The binder covers a largely hydrophobic, mostly helical surface, edged with charged and polar groups, on a TetR transcriptional regulator (C-terminal Firmicutes-type domain-containing protein) from Loigolactobacillus bifermentans. It is a 66-residue minibinder that makes most of its contacts through its first two helices.

Target sequence: MSILLTGDQLFIAFQQELAQQPLTIHTLVSLFFDFYQREAPLFNTLLDNQLTGLLTTSAKACLTQLTAPAQTNRLRYTNSFIAAGLTEVLLEWHTTQVGSLQSVAAAVEQLLQPESK

Starting binder: MRERRLSYRTMERLVRLLVRYIRRRRARGSRSSPRSSAAAFFLIFLMFALSRSNPEFRRLFRRELA

The predicted pose of the binder on its target:
């Protein structure tokens, strides 16, 4: 666990950095798909082995930490919905290869408006 | 309950890919951009989830990182 050692220290440093920046649903969706593109072999290993539950759990935990200053019970369920939705949309795109991933990301961002948060 | 036990082969592949990411990040000096920080954050939670459901993950990860 010390990647493990650095896991705890990275966690604290990330909280300090990210708490200084306003994150919206739009930004988080963009980051999710951008990260997929940068680390596709890792994500594809999870998707190819029916491990989307790990993706959803990780995305939900990440959203929860990134929205902690505004955390409410309502936001908890919103974070769950977004994490599961992002994972499922990515899985569908990975399976079908219909359209560009950029267009998929834009569609998800459009769906989650009406406003920046 | 949300995470399932992995085959050894799949676990080993995930470990290698995660170690590769960490080595790339260390080599670049790990600049503090929002995108880079969010990515590392996601991977930390992924590793926690893997460790909870797969006790061998942590041992393999440590071995591969060393």
């Amino acid at each position: 666990m010390s990647i493990l050692l650095t896991g705890d220290q990275l966690f604290i440093a990330f909280q300090q950095e990210l708490a200084q920046q306003p994150l919206t649903i739009h930004t988080l969706v963009s980051l999710f798909f951008d990260f997929y593109q940068r680390e596709a072999p890792l994500f594809n290993t999870l998707l190819d082995n029916q491990l989307t539950g790990l993706l959803t759990t990780s995305a939900k935990a990440c959203l929860t930490q990134l929205t902690a200053p505004a955390q409410t019970n309502r936001l908890r369920y919103t974070n769950s919905f977004i994490a599961a939705g992002l994972t499922e949309v990515l899985l569908e795109w990975h399976t079908t290869q219909v359209g560009s991933l950029q267009s998929v990301a834009a569609a998800v961002e459009q769906l989650l408006q009406p406003e920046s948060k | 309950m949300r995470e399932r036990r992995l085959s050894y082969r799949t676990m080993e592949r995930l470990v290698r890919l995660l170690v590769r990411y960490i080595r790339r990040r260390r080599a670049r000096g790990s600049r503090s951009s929002p995108r880079s920080s969010a990515a590392a954050f996601f991977l930390i939670f992924l590793m926690f989830a893997l460790s909870r459901s797969n006790p061998e993950f942590r041992r393999l990860f440590r071995r591969e990182l060393a």

Every structure and binding outcome here is computed, not measured. Substitutions are always in the binder, and each mutant is compared with the parent sequence, the best design up to that point.

What does F61Y do in helix 3?

Result: It is predicted to impair binding. F61 rests against target I3, while the mutant cannot be placed reliably. The added hydroxyl may be awkward in this setting, though no contact confirms that.

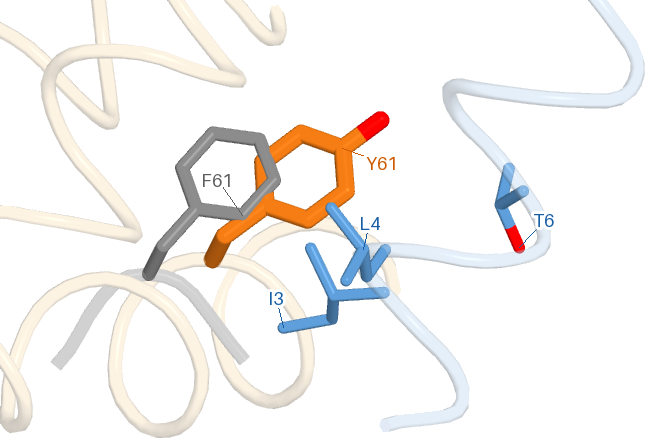
F61Y near target I3, L4 and T6, with the old side chain gray, the new one orange and target residues blue. Here and below, any dashes link polar atoms that lie close in one sampled model; the discussion ignores those that don't recur across predictions.

How does L14T+F42K, spanning helices 1 and 2, fare?

Result: The calculation strongly disfavors it and finds no dependable pose. Binder L14 lies against target T45 and L46, and binder F42 sits among target F35, F43, L55, S58 and A59. Threonine offers less nonpolar surface and lysine would probably bury a charge, but their effects cannot be separated.

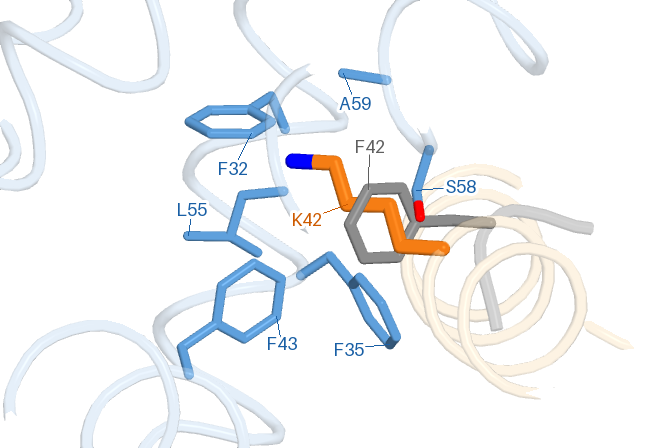
F42K, overlaid on the parent's pose, with target F35, F43, L55 and A59.

What follows from F48R in helix 2?

Result: It is predicted to improve binding and joins the parent sequence. The phenylalanine touched target M1; arginine instead lies along target L4 and forms a salt bridge with target D8. A long, charged side chain plausibly suits this mixed edge.

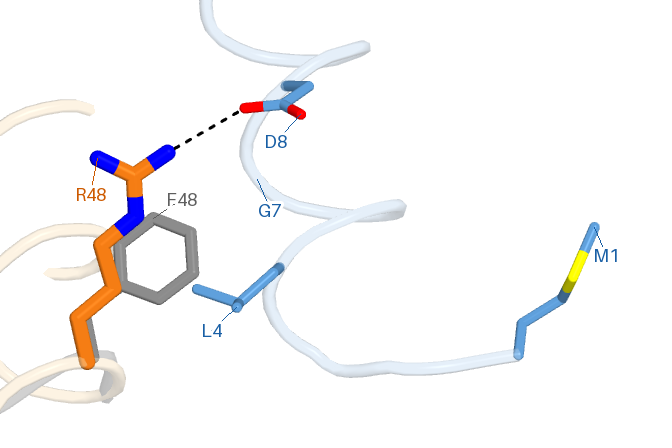
F48R with target M1, L4 and D8.

What happens with R4Y+F61Y, in the opening loop and helix 3?

Result: Predicted binding is essentially unchanged, so the parent stays. Binder position 4 trades a hydrogen bond to target Q50 for one to the backbone of target G53, and packs against target G53 and L54. Y61 keeps the contact with target I3, so tyrosine can fit there in this background.

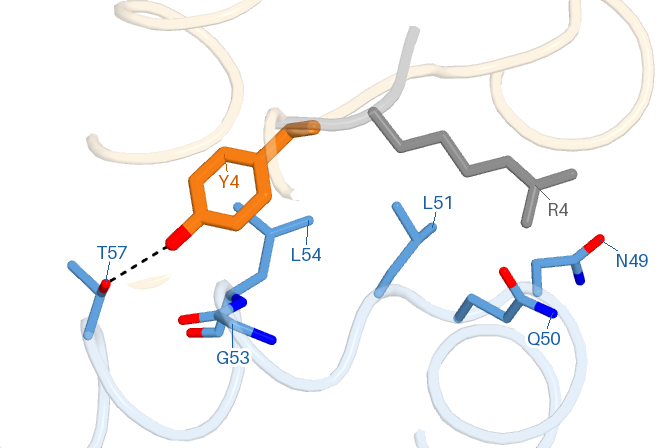
R4Y with target Q50, G53 and L54.

How does helix 2 respond to L46Y+R48N?

Result: The pair is expected to hurt badly, and no trustworthy pose emerges. Binder L46 packs against target L46 and L54, where tyrosine may be too bulky. Asparagine lacks the reach and charge that R48 offers target D8. Either change could be responsible.

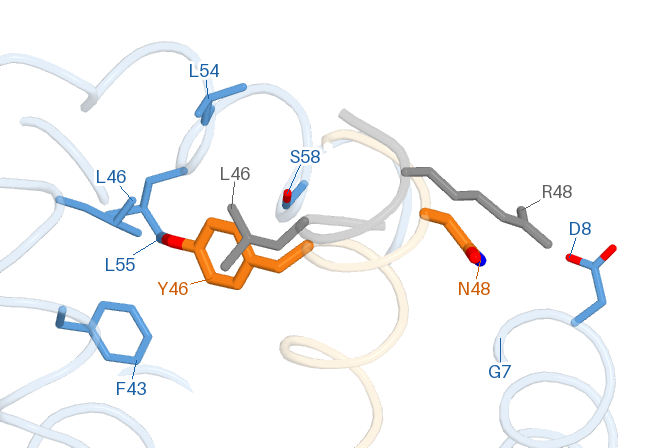
L46Y+R48N with target D8, L46, L54 and S58.

What is the effect of L17I in helix 1?

Result: It is predicted to impair binding severely. Both side chains touch target P41 and L42, so the contacts do not explain the loss. Isoleucine branches closer to the backbone, which may disturb the fit or the helix.

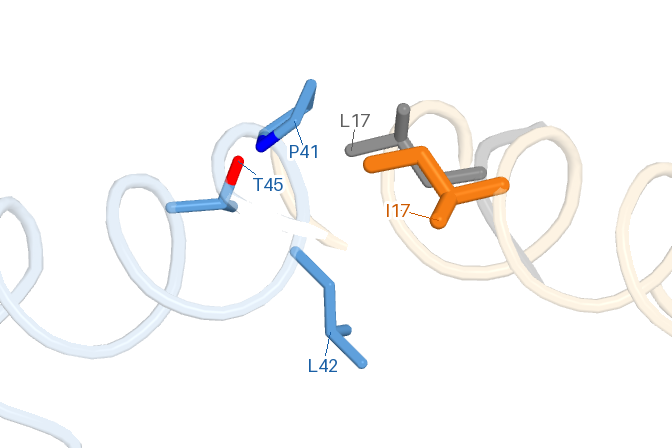
L17I with target P41, L42 and T45.

What does P34V do early in helix 2?

Result: The calculation favors it, and it is carried forward. Valine touches target L23, as proline did, while binder F42 gains target C62. Removing proline may let the helix settle differently. The gain comes although binder R35 nears the like-charged target R38 and binder R48 loses its salt bridge, which therefore seems dispensable.

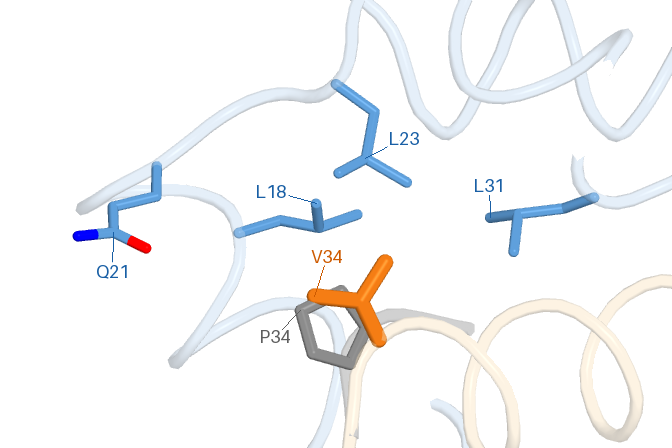
P34V with target L18, L23 and L31.

How does A39G fare in helix 2?

Result: It makes little predicted difference and is not kept. Alanine packs against target F35, which glycine only grazes. A new contact between binder L43 and target L42 may compensate, although binder F42 loses target C62.

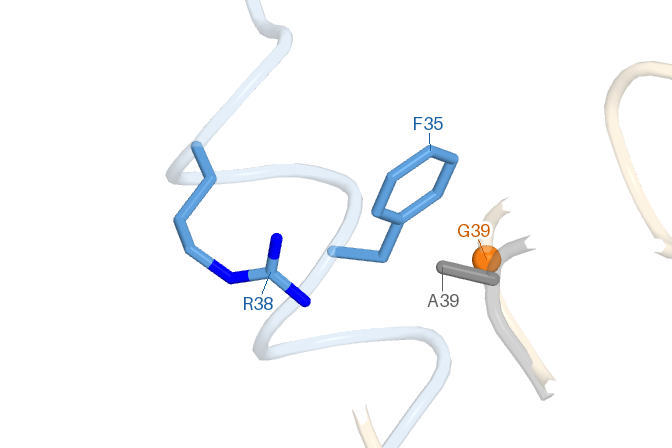
A39G with target F35 and R38.

What comes of V34I+I44D, both in helix 2?

Result: The calculation rates it level with the parent, which stays. Binder I34 leaves target L23 for target F14, E17, L18, Q21 and L31, while position 44 shifts from target L4 to L10. Binder Y21, F41 and F45 each lose a contact, so gains and losses may cancel.

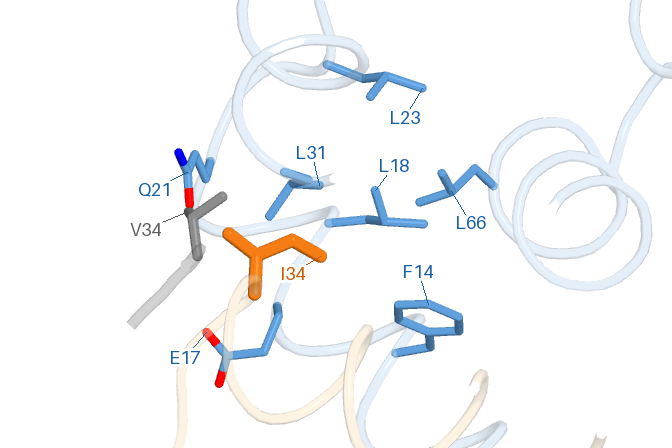
V34I with target F14, E17, L18, Q21, L23 and L31.

What about F41M+I44D in the same helix?

Result: This mutant is expected to help and becomes the parent sequence. Binder M41 retains target F11 and L66, gives up F14 and adds C62 and Q65, perhaps through its flexibility. Where isoleucine simply packed against target L4, D44 also hydrogen bonds to target S2 and the backbone of I3 and L4. Exposed backbone NH groups are natural partners for aspartate. Neither substitution is tested alone, however, and D44 made no such bonds alongside V34I.

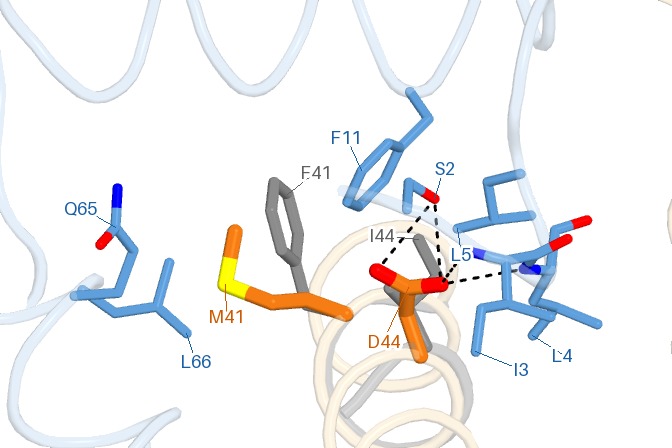
F41M+I44D with target S2, I3, L4, F11, Q65 and L66.

How does A38I+A49Q in helix 2 compare?

Result: Predicted binding holds steady, and neither change is adopted. Both alanines scarcely reach the target. Binder I38 packs against target F14, L23 and L66, while Q49 touches target L54 and T57 and hydrogen bonds to S58 and the L54 backbone. Binder F45 loses target Q65, possibly offsetting these additions.

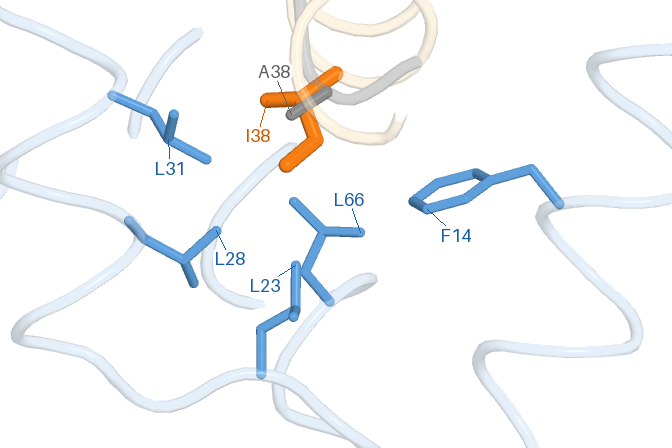
A38I, from the double mutant, with target F14, L23 and L66.

What does A38I do alone?

Result: It is neutral in the calculation and is set aside. Isoleucine again reaches target F14, L23 and L66, while binder L50 loses target L54. There appears to be room here, but no reward for filling it this way.

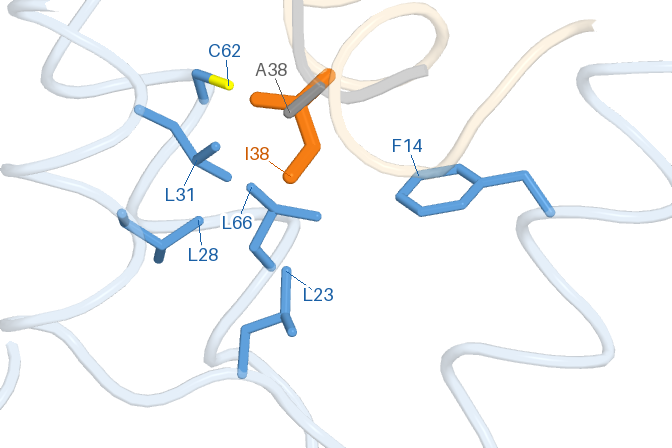
A38I with target F14, L23, L31 and L66.

What is the outcome of A40G in helix 2?

Result: It is disfavored by the calculation. Alanine only brushes target L4, L5 and F11, and glycine only brushes target L10. With so little contact at stake, glycine's poor helix propensity may be the cause, though position 39 tolerated it.

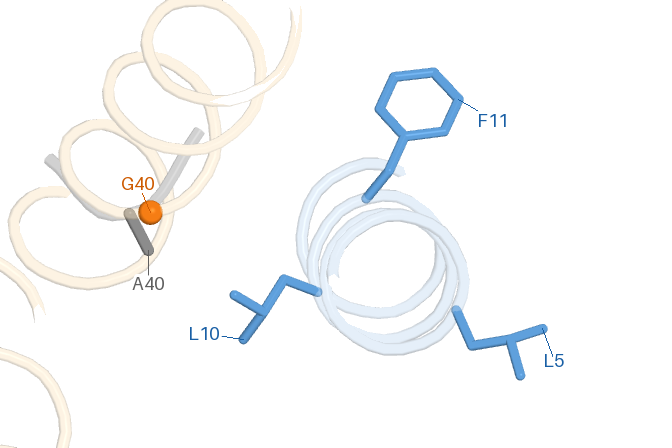
A40G with target L5, L10 and F11.

How does S37N fare in helix 2?

Result: No clear change in binding is predicted, and serine stays. Asparagine keeps the contact with target F14 and adds target F11. A polar amide probably gains little from these aromatic neighbors.

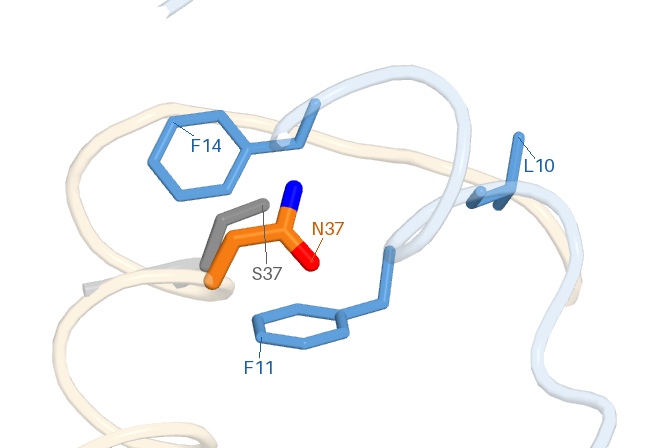
S37N with target L10, F11 and F14.

What does L17H+R25Y do in helix 1?

Result: It is expected to hurt. Histidine still touches target P41 and L42, but binder position 25 exchanges a salt bridge with target D8 for packing against target L10. Binder R13 also loses its hydrogen bond to target T45. The lost polar links or a poorer fit at 17 could each contribute.

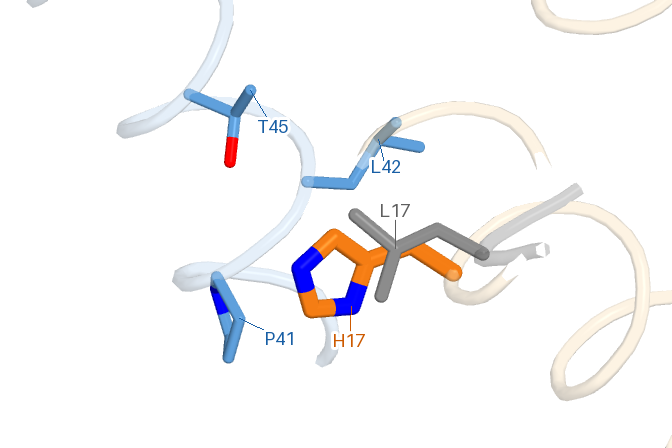
L17H with target P41, L42 and T45.

What follows from M47I in helix 2?

Result: The calculation shows no real preference, so methionine remains. It packs against target I3 and L4, whereas the shorter isoleucine makes no lasting contact. That packing appears to be optional.

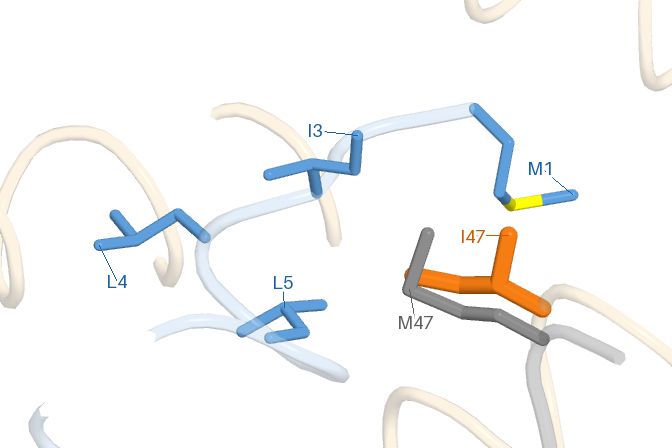
M47I with target I3 and L4.

The best design overall carries P34V+F41M+I44D+F48R and is predicted to improve binding greatly over the start, with a confidently modelled interface.

Final binder: MRERRLSYRTMERLVRLLVRYIRRRRARGSRSSVRSSAAAMFLDFLMRALSRSNPEFRRLFRRELA

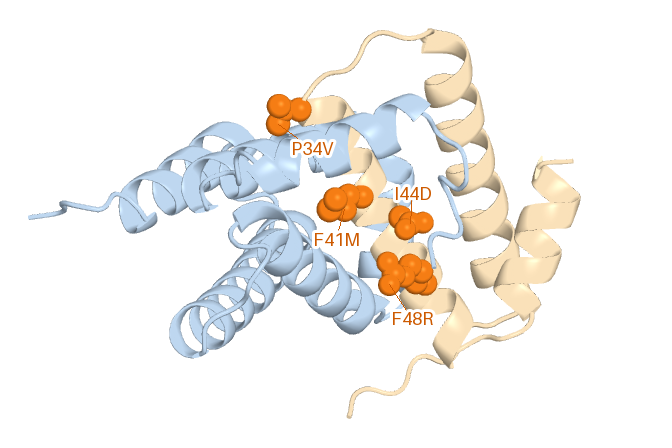
The final complex, with the target pale blue, the binder pale orange and side chains that differ from the start as orange spheres.

The predictions favor a hydrophobic center supplied by two helices. On helix 1, binder L14, L17 and L18 cover target P41, L42, T45 and L46, with leucine strongly preferred to isoleucine at 17. On helix 2, binder F42 sits among target F35, F43 and L55, F45 lies by target A61 and C62, and L46 meets target L46 and L54. Binder V34 is favored over proline beside target L23.

Around that center, the favored design pairs a flexible, nonpolar M41 near target F11 and L66 with a hydrogen-bonding D44 at the target's N-terminal loop. It has arginine at 48, though without a persistent salt bridge. Binder T10 and R13 hydrogen bond to target N49 and T45, while binder R24 and R25 pair with target E39 and D8.

The calculations argue against glycine at binder position 40 and, on the evidence of double mutants only, against polar, charged or bulkier replacements at 14, 42 and 46. Larger side chains at 37, 38 and 49 add contacts without a predicted benefit.